Mutating a minibinder against ribonuclease VapC

The target is ribonuclease VapC from Actinomycetota: MIGYLDTSAFVPLLVEEPSSRACRRFWDDADAVVSSRMLYVETAAALAQAHRMARLDDSGYASSRRLLDQLWPQIEVSEVDEPLILRAAELTDSLALRGYDAVHCASAEQLEDTDLVAASGDKRLLEAWRALGVATFDTNAPESAA

The starting binder is: GDEERRERVAWLRRMIPKFERWVVQTRRKKEERLAATSSEEERAKIRRQAANRLERIARTIAFVKELIA

Folding the sequences together gives this model.
Amino acid sequence: MIGYLDTSAFVPLLVEEPSSRACRRFWDDADAVVSSRMLYVETAAALAQAHRMARLDDSGYASSRRLLDQLWPQIEVSEVDEPLILRAAELTDSLALRGYDAVHCASAEQLEDTDLVAASGDKRLLEAWRALGVATFDTNAPESAA
Amino acid sequence: GDEERRERVAWLRRMIPKFERWVVQTRRKKEERLAATSSEEERAKIRRQAANRLERIARTIAFVKELIA
């Protein structure tokens, strides 16, 4: 399968969270990993926030940033161009998505690949993808223990 | 806990053979692209892109090996 990741599916690979096991399994099953160009800055912001909130000490923050920079070049990137932004704007209205979620929603939609599975822990984004006919993986689903 | 640490290490170990497969795929794709073009400028670009990708993969494999050593 081709695996699309939003931030909620990618951060658990870098920082241990309840969904980490499911996210690692999704990564293992992917033959290629895709996301938006936006994923890098979103992930960097999430790590910086975790550091400011003392959820990561200096060593954990440095280690997570190093792993981000090692994995990032391995992710195939969907660019955020004008047609994508216009589609994302439509999705904020039609599917009640925040800007970040709408960009991820449009980015997975535009791939139009039957081998694509889109992963997130966000219920609204998962519901939006399903409404558009995109196959989904819920990183918070109970079968993550399997 | 110790179980979570072991699972993370096991996952990092699995990334090595995964990325080694991506090395093979990168080399194969390079050769296919070279076979499809005779332009020296385009051939040089194809070689640079493949070399850059292979170097990034090699650095990641080395990083992962060091991390789990």

All structures and outcomes here are computed predictions, untested by experiment.

1. Would a binder with Arg8 to Leu, Trp11 to Arg, Arg56 to Val and Arg59 to Thr outcompete the template (the best design so far) for the target? No, it is predicted to lose badly. Arg8 had hydrogen-bonded to the backbone of target Leu13 and Leu14, while Trp11 lay against target Leu13, Arg24 and Trp27 and bonded to Asp28. The mutant cannot be placed reliably, perhaps because arginine at 11 crowds positive charge beside target Arg24.

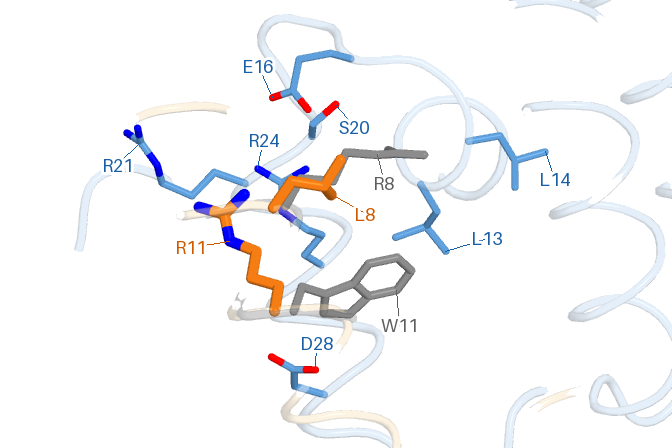
Trp11 to Arg and Arg8 to Leu, overlaid on the template's pose near target Leu13, Arg24 and Asp28, with old side chains gray, new ones orange and target residues blue. The close-ups each come from a single predicted structure, whose polar contacts are dashed; the discussion ignores those that don't recur across predictions.

2. Are Trp11 to Tyr, Met15 to Val, Ile57 to Leu and Thr60 to Gln harmful or helpful to the complex? Harmful, the prediction says. The binder docks differently: Tyr11 meets target Gln70 and Gln74, Val15 exchanges target Leu71 for Gln74, and Leu57 reaches Glu76. Gln60 trades threonine's hydrogen bonds with target Gln70 and Gln74 for one to the Ile75 backbone. Tryptophan's broad ring may help fix the original pose.

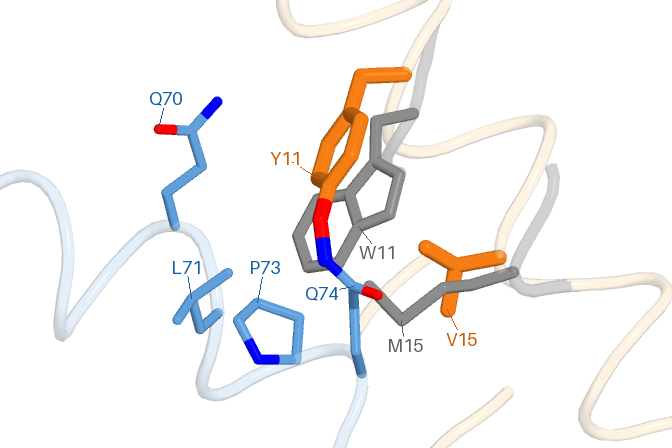
Trp11 to Tyr and Met15 to Val near target Gln70 and Gln74, with the old binder overlaid on the new pose.

3. Would the binder bind better or worse after Glu4 to Asp, Arg56 to Asn, Arg59 to Ser and Phe63 to Tyr? Better, as modelled, and this mutant becomes the template. Asp4 adds a salt bridge to target Arg21, and Tyr63 keeps the ring against target Arg66, Leu67 and Gln70. Ser59, Asn56 (through its backbone) and the unchanged Arg53 gain hydrogen bonds to target Gln70 or Gln74. Small polar residues may let the binder's second helix settle against these glutamines, although no mutation is tested alone.

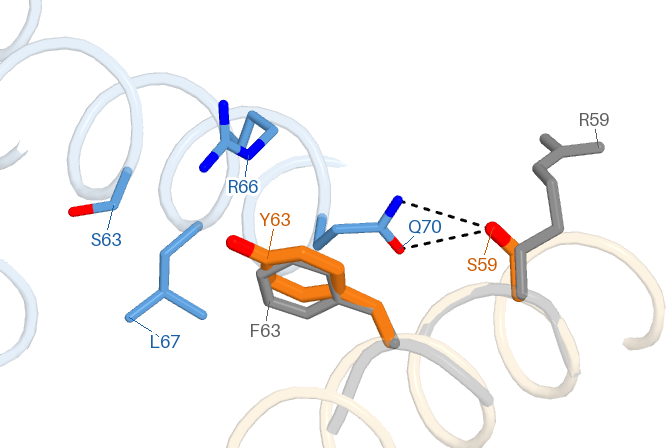
Phe63 to Tyr and Arg59 to Ser beside target Arg66, Leu67 and Gln70.

4. How do Arg8 to Pro, Arg14 to Lys, Lys18 to Glu and Asn56 to Lys look for binding? Very poor in the prediction, with no dependable pose. Proline tends to disrupt a helix. Arg14 had paired with target Asp28, and Lys18 had donated hydrogen bonds to the backbone of target Trp27, Asp28 and Ala30, which glutamate cannot do.

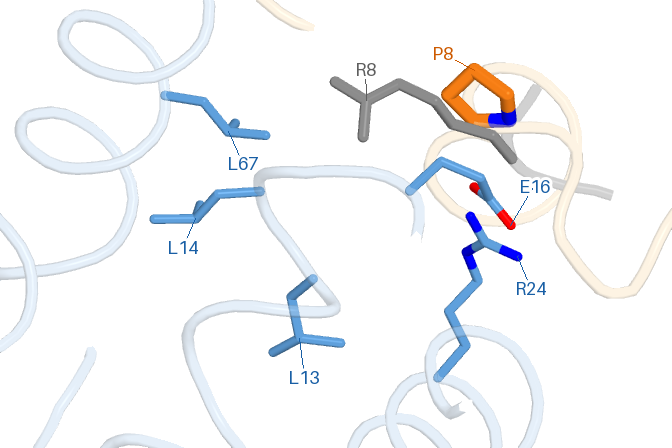
Arg8 to Pro, overlaid on the template's pose near target Leu13 and Arg24.

5. Is a mutant with Glu3 to Lys, Asp4 to Thr, Lys18 to Glu and Arg53 to Ala expected to keep, gain or lose binding? It is expected to lose a great deal, and its placement is uncertain. Two acids that met target Arg21 disappear, Lys18 again reverses charge, and alanine cannot reproduce Arg53's hydrogen bonds to target Pro73 and Gln74. Polar contacts probably suffer on both helices.

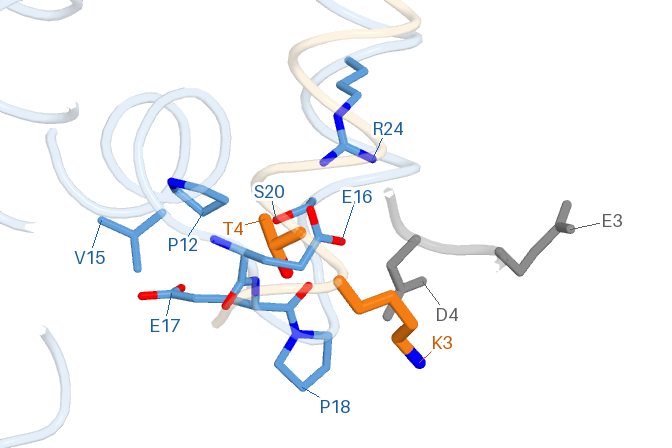
Asp4 to Thr and Glu3 to Lys, overlaid on the template's pose near target Glu16 and Arg24.

6. Would Arg8 to Leu, Arg14 to Asn and Tyr63 to Gly give a stronger competitor than the template? No, plausibly a far weaker one. Leu8 only grazes target Leu13, Arg24 and Leu67, and neutral Asn14 loses the salt bridge to target Asp28. Glycine leaves no ring to cover target Arg66 and Leu67, and may loosen the helix too.

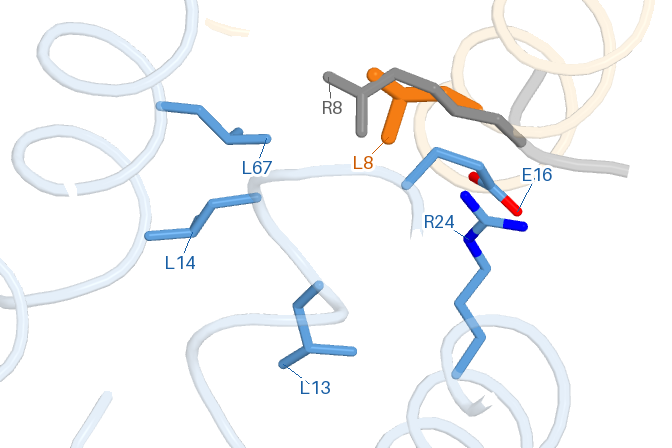
Arg8 to Leu near target Leu13, Arg24 and Leu67.

7. Do Arg8 to Glu and Lys18 to Ala harm or help the complex? They are predicted to harm it severely, leaving no trustworthy pose. Glutamate might seem a good partner for target Arg24, but target Glu16 is also nearby. Both mutations remove donors to the target's backbone, and alanine is probably too short to lie along target Trp27 as lysine did.

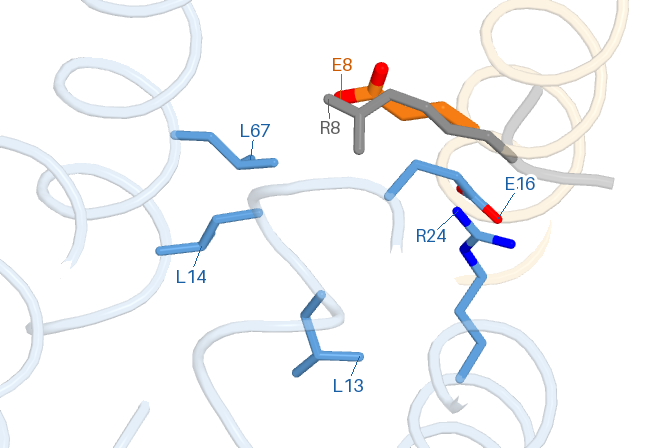
Arg8 to Glu near target Leu13, Glu16 and Arg24.

8. Is binding better or worse after Arg8 to Lys, Met15 to Tyr and Thr60 to Glu? Apparently much worse, with no convincing complex predicted. Lysine preserves the charge at 8, but tyrosine puts a rigid ring where flexible methionine touched target Trp27 and Leu71. Glutamate lacks the hydroxyl that probably lets Thr60 bridge target Gln70 and Gln74.

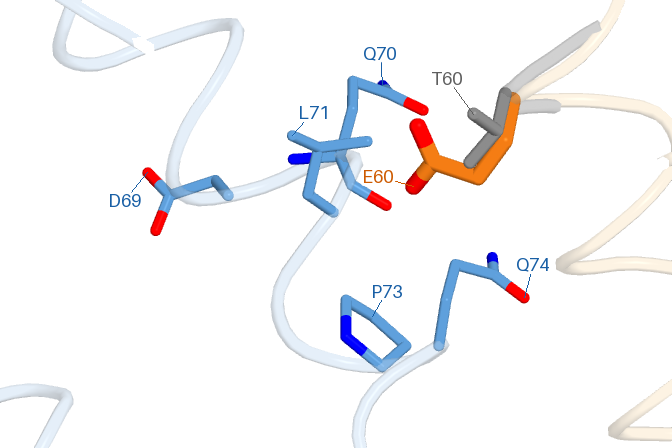
Thr60 to Glu, overlaid on the template's pose near target Gln70 and Gln74.

9. What is the outlook for Asp4 to Phe, Arg53 to Asn, Asn56 to Phe and Ser59 to Ala? Poor; computed binding deteriorates sharply. Phe4 rests on target Val15, Glu16 and Ser20 but forfeits the Arg21 salt bridge. Phe56 still touches target Pro73, yet positions 53, 56 and 59 all lose their hydrogen bonds. Added hydrophobic bulk seems a poor substitute for that network.

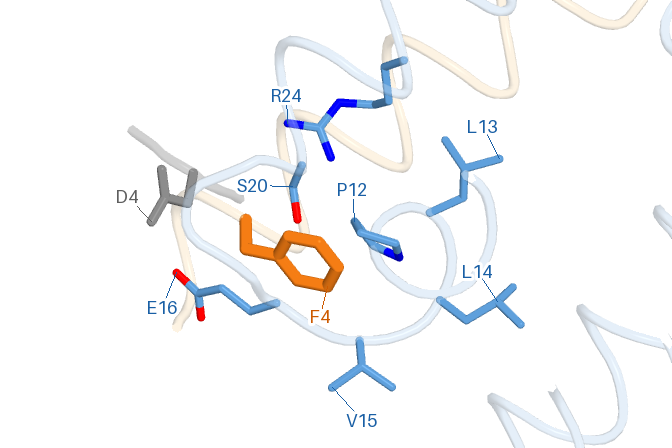
Asp4 to Phe beside target Val15, Glu16 and Ser20.

10. Should we expect binding to hold, rise or fall with Asp4 to Gln, Arg14 to Lys, Arg53 to Ile and Asn56 to Gln? It is likely to fall steeply, and no clear pose emerges. Gln4 has no charge to offer target Arg21, and Ile53 has no side-chain donor for target Pro73 or Gln74. Lys14 stays positive but may pair with target Asp28 less well than arginine's forked tip.

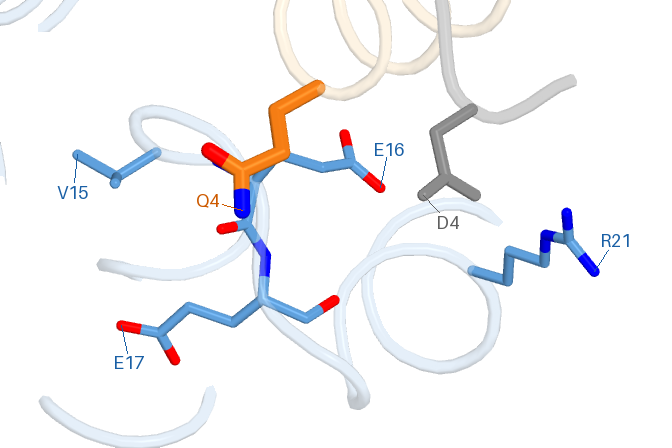
Asp4 to Gln, overlaid on the template's pose near target Glu16 and Arg21.

11. Would the mutant with Arg8 to Phe and Met15 to Leu outcompete the template? Yes, plausibly it would, and it takes over as template. Phe8 gives up a backbone hydrogen bond to target Leu13 but lies against target Arg24 and Leu67, perhaps relieving charge repulsion while filling space that leucine only grazed. Leu15 keeps contact with target Trp27, though not Leu71. Binder Glu7 gains a salt bridge to target Arg24 as Asp4 loses its bridge to Arg21. The pair shares the credit.

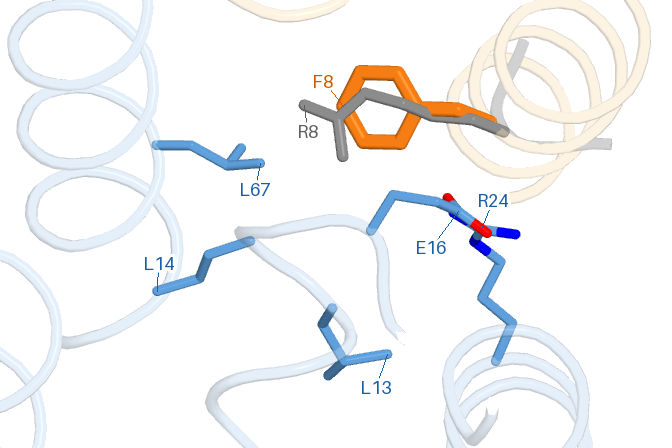
Arg8 to Phe near target Leu13, Arg24 and Leu67.

12. Are Arg53 to Leu and Thr60 to Gly helpful or harmful? Very harmful, according to the prediction. Leu53 lets go of target Pro73 and Gln74, and Gly60 retains only a backbone hydrogen bond to target Gln70. Binder Asn56 also loses its bond to Gln74, suggesting that these polar contacts support one another.

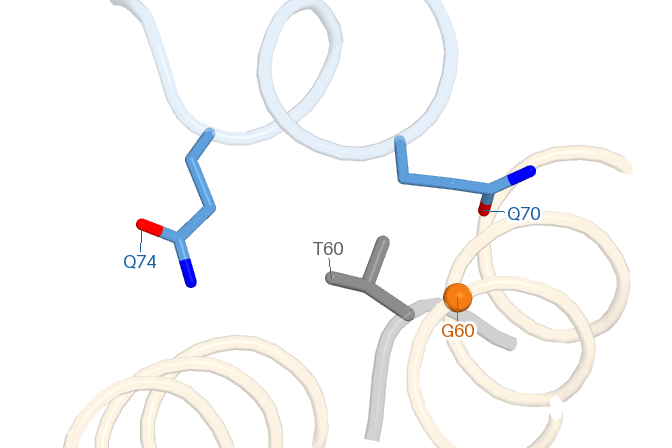
Thr60 to Gly beside target Gln70 and Gln74.

13. Would the binder hold on better or worse after Asp4 to Glu and Trp11 to Leu? Far worse, as modelled. The pose shifts: Glu4 leaves target Glu16, and Leu11 merely brushes target Gln70 and Gln74. Since the starting binder held its pose with Glu4, the likelier cause is losing tryptophan, which both spans target Leu13, Arg24 and Trp27 and hydrogen-bonds to Asp28.

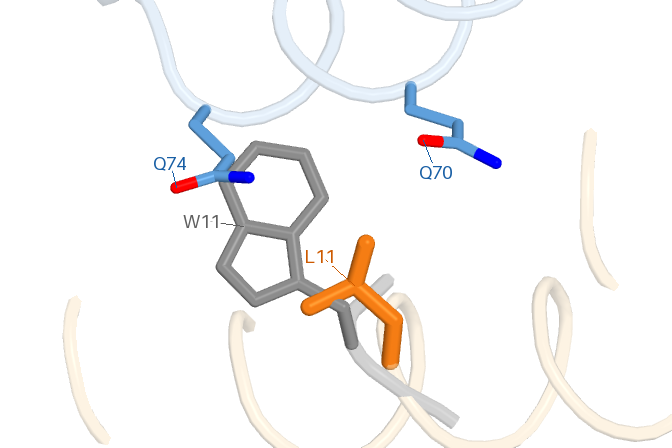
Trp11 to Leu near target Gln70 and Gln74, with the old binder overlaid on the new pose.

14. How do Trp11 to Pro, Leu15 to Asn and Trp22 to Arg look? Very poor; the prediction settles on no reliable complex. Proline removes the central ring and may kink the first helix, while polar Asn15 seems ill suited to target Trp27. Trp22 had touched target Asp31 and Gln74, but its share of the loss is unclear.

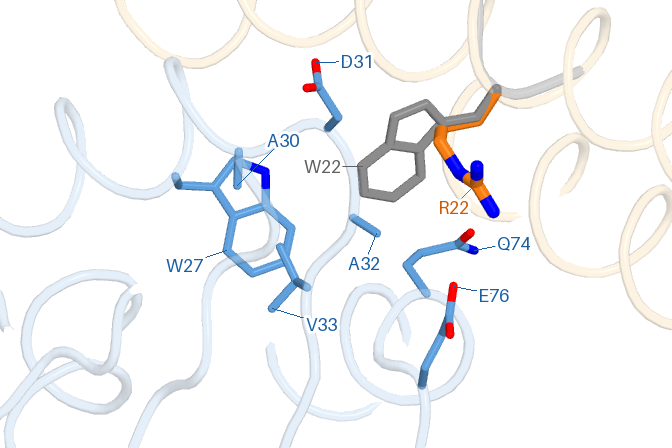
Trp22 to Arg, overlaid on the template's pose near target Asp31 and Gln74.

15. Is the mutant with Val9 to Leu, Trp22 to Asn and Ile57 to Leu expected to keep, gain or lose binding? It is likely to gain, and becomes the template. Leu57 rests on target Gln74, which isoleucine only skimmed. Position 9 has no lasting target contact either way, and Asn22 abandons tryptophan's contacts with target Asp31 and Gln74. Contacts explain this only partly, and Leu57 also appeared in the weaker second mutant. Leucine's preference for helices may contribute.

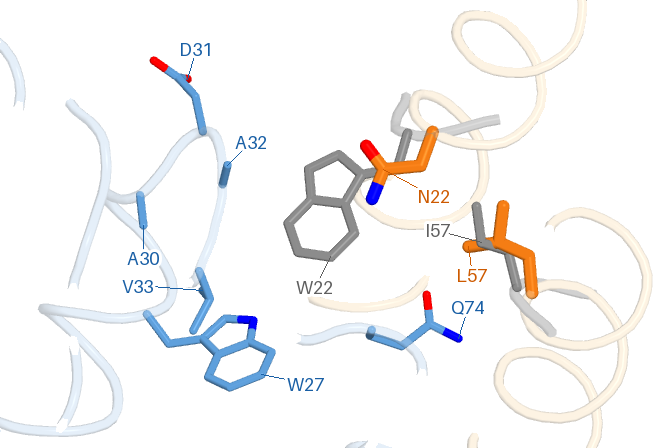
Trp22 to Asn and Ile57 to Leu near target Asp31 and Gln74.

16. Could a binder with Asp4 to Gly, Glu7 to Met, Phe8 to Tyr and Lys18 to Glu beat the template? No, it is predicted to fall far behind. In an altered pose, Tyr8 moves from target Leu67 to bond with the backbone of target Leu14 and Ser64, and Gly4 drifts toward target Asp57. Met7 loses the salt bridges to target Arg21 and Arg24, and Glu18 leaves target Trp27, Asp28 and Ala30. The first helix seems to rely on these charge matches.

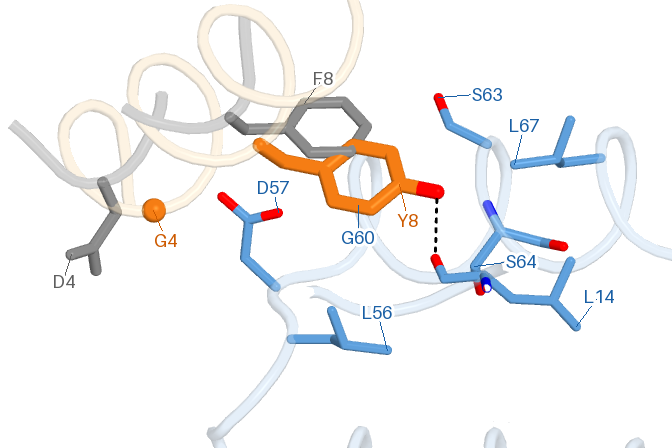
Phe8 to Tyr and Asp4 to Gly near target Leu14, Asp57 and Ser64, with the old binder overlaid on the new pose.

17. Do Asp4 to Phe, Arg14 to Leu and Thr60 to Glu help or harm the complex? They are predicted to do great harm, and the binder's position is uncertain. Leucine cannot form a salt bridge with target Asp28, and glutamate again displaces the threonine between target Gln70 and Gln74. Each helix probably loses an anchor.

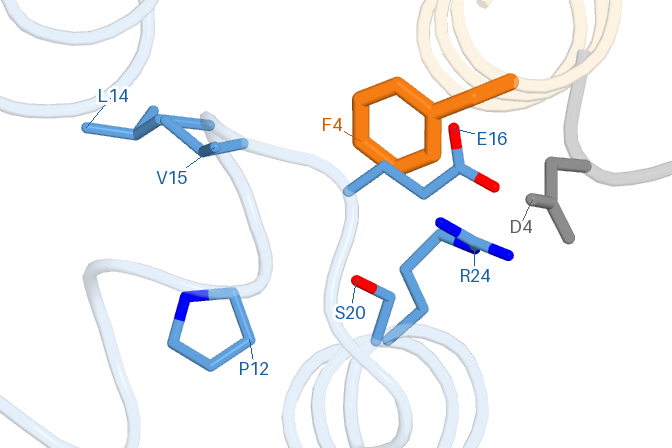
Asp4 to Phe, overlaid on the template's pose near target Val15, Glu16 and Ser20.

18. Would binding be better or worse after Glu7 to Leu, Leu57 to Gln and Tyr63 to Leu? Much worse, the prediction suggests. Leu7 touches target Arg21 but makes neither salt bridge. Gln57 hardly reaches target Gln74, and binder Arg53 loses its hydrogen bonds. Leu63 meets target Arg66 and Gln70 but misses Leu67, so this patch may need a ring's breadth.

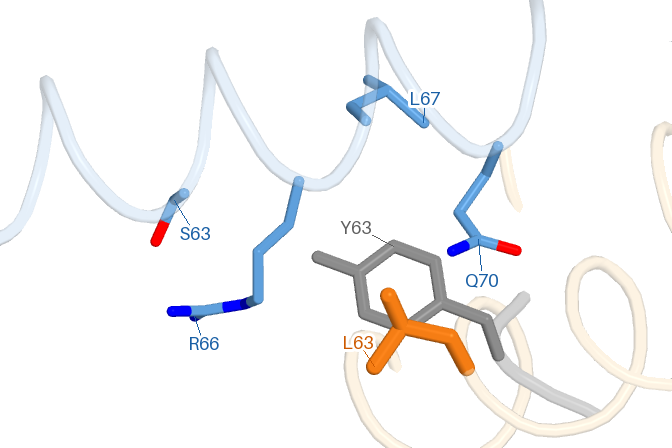
Tyr63 to Leu beside target Arg66, Leu67 and Gln70.

The best design overall is mutant 15, which also carries the mutations of mutants 3 and 11. It is predicted to bind far better than the starting binder, with a confidently modelled interface.

Its sequence is: GDEDRREFLAWLRRLIPKFERNVVQTRRKKEERLAATSSEEERAKIRRQAANRLENLASTIAYVKELIA

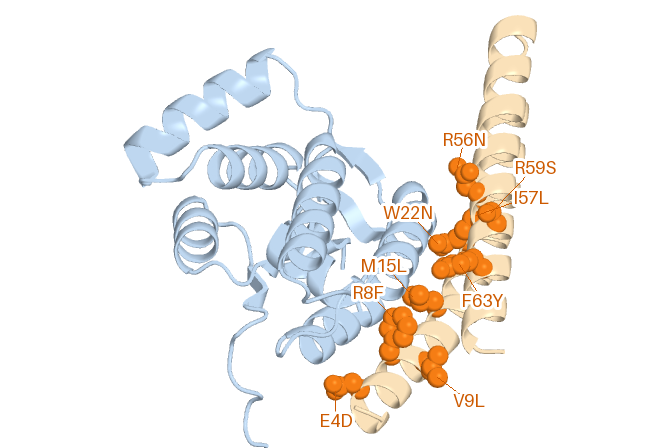
The final complex, with the target pale blue, the binder pale orange and side chains that differ from the start as orange spheres.

What does this target want from a binder? On the first helix, the predictions favor Trp11 across target Leu13, Arg24 and Trp27, with hydrophobic Phe8 on target Leu67 and Leu15 on Trp27. Around these they favor matched charges: Glu7 for target Arg21 and Arg24, Arg14 for Asp28, and Lys18 for the backbone of Asp28 and Ala30. Short, acidic Asp4 is retained despite lying near target Glu16, while Trp22 appears dispensable.

On the second helix, they favor hydrogen bonding from Arg53, Asn56, Ser59 and Thr60 to target Gln70, Pro73 and Gln74, with Leu57 alongside and an aromatic ring at 63 over target Arg66 and Leu67. They disfavor replacing Trp11 or Thr60, stripping the charges from 7, 14, 18 or 53, and putting proline or glycine into the binding face. Because every mutant combines several changes, these preferences remain inferences.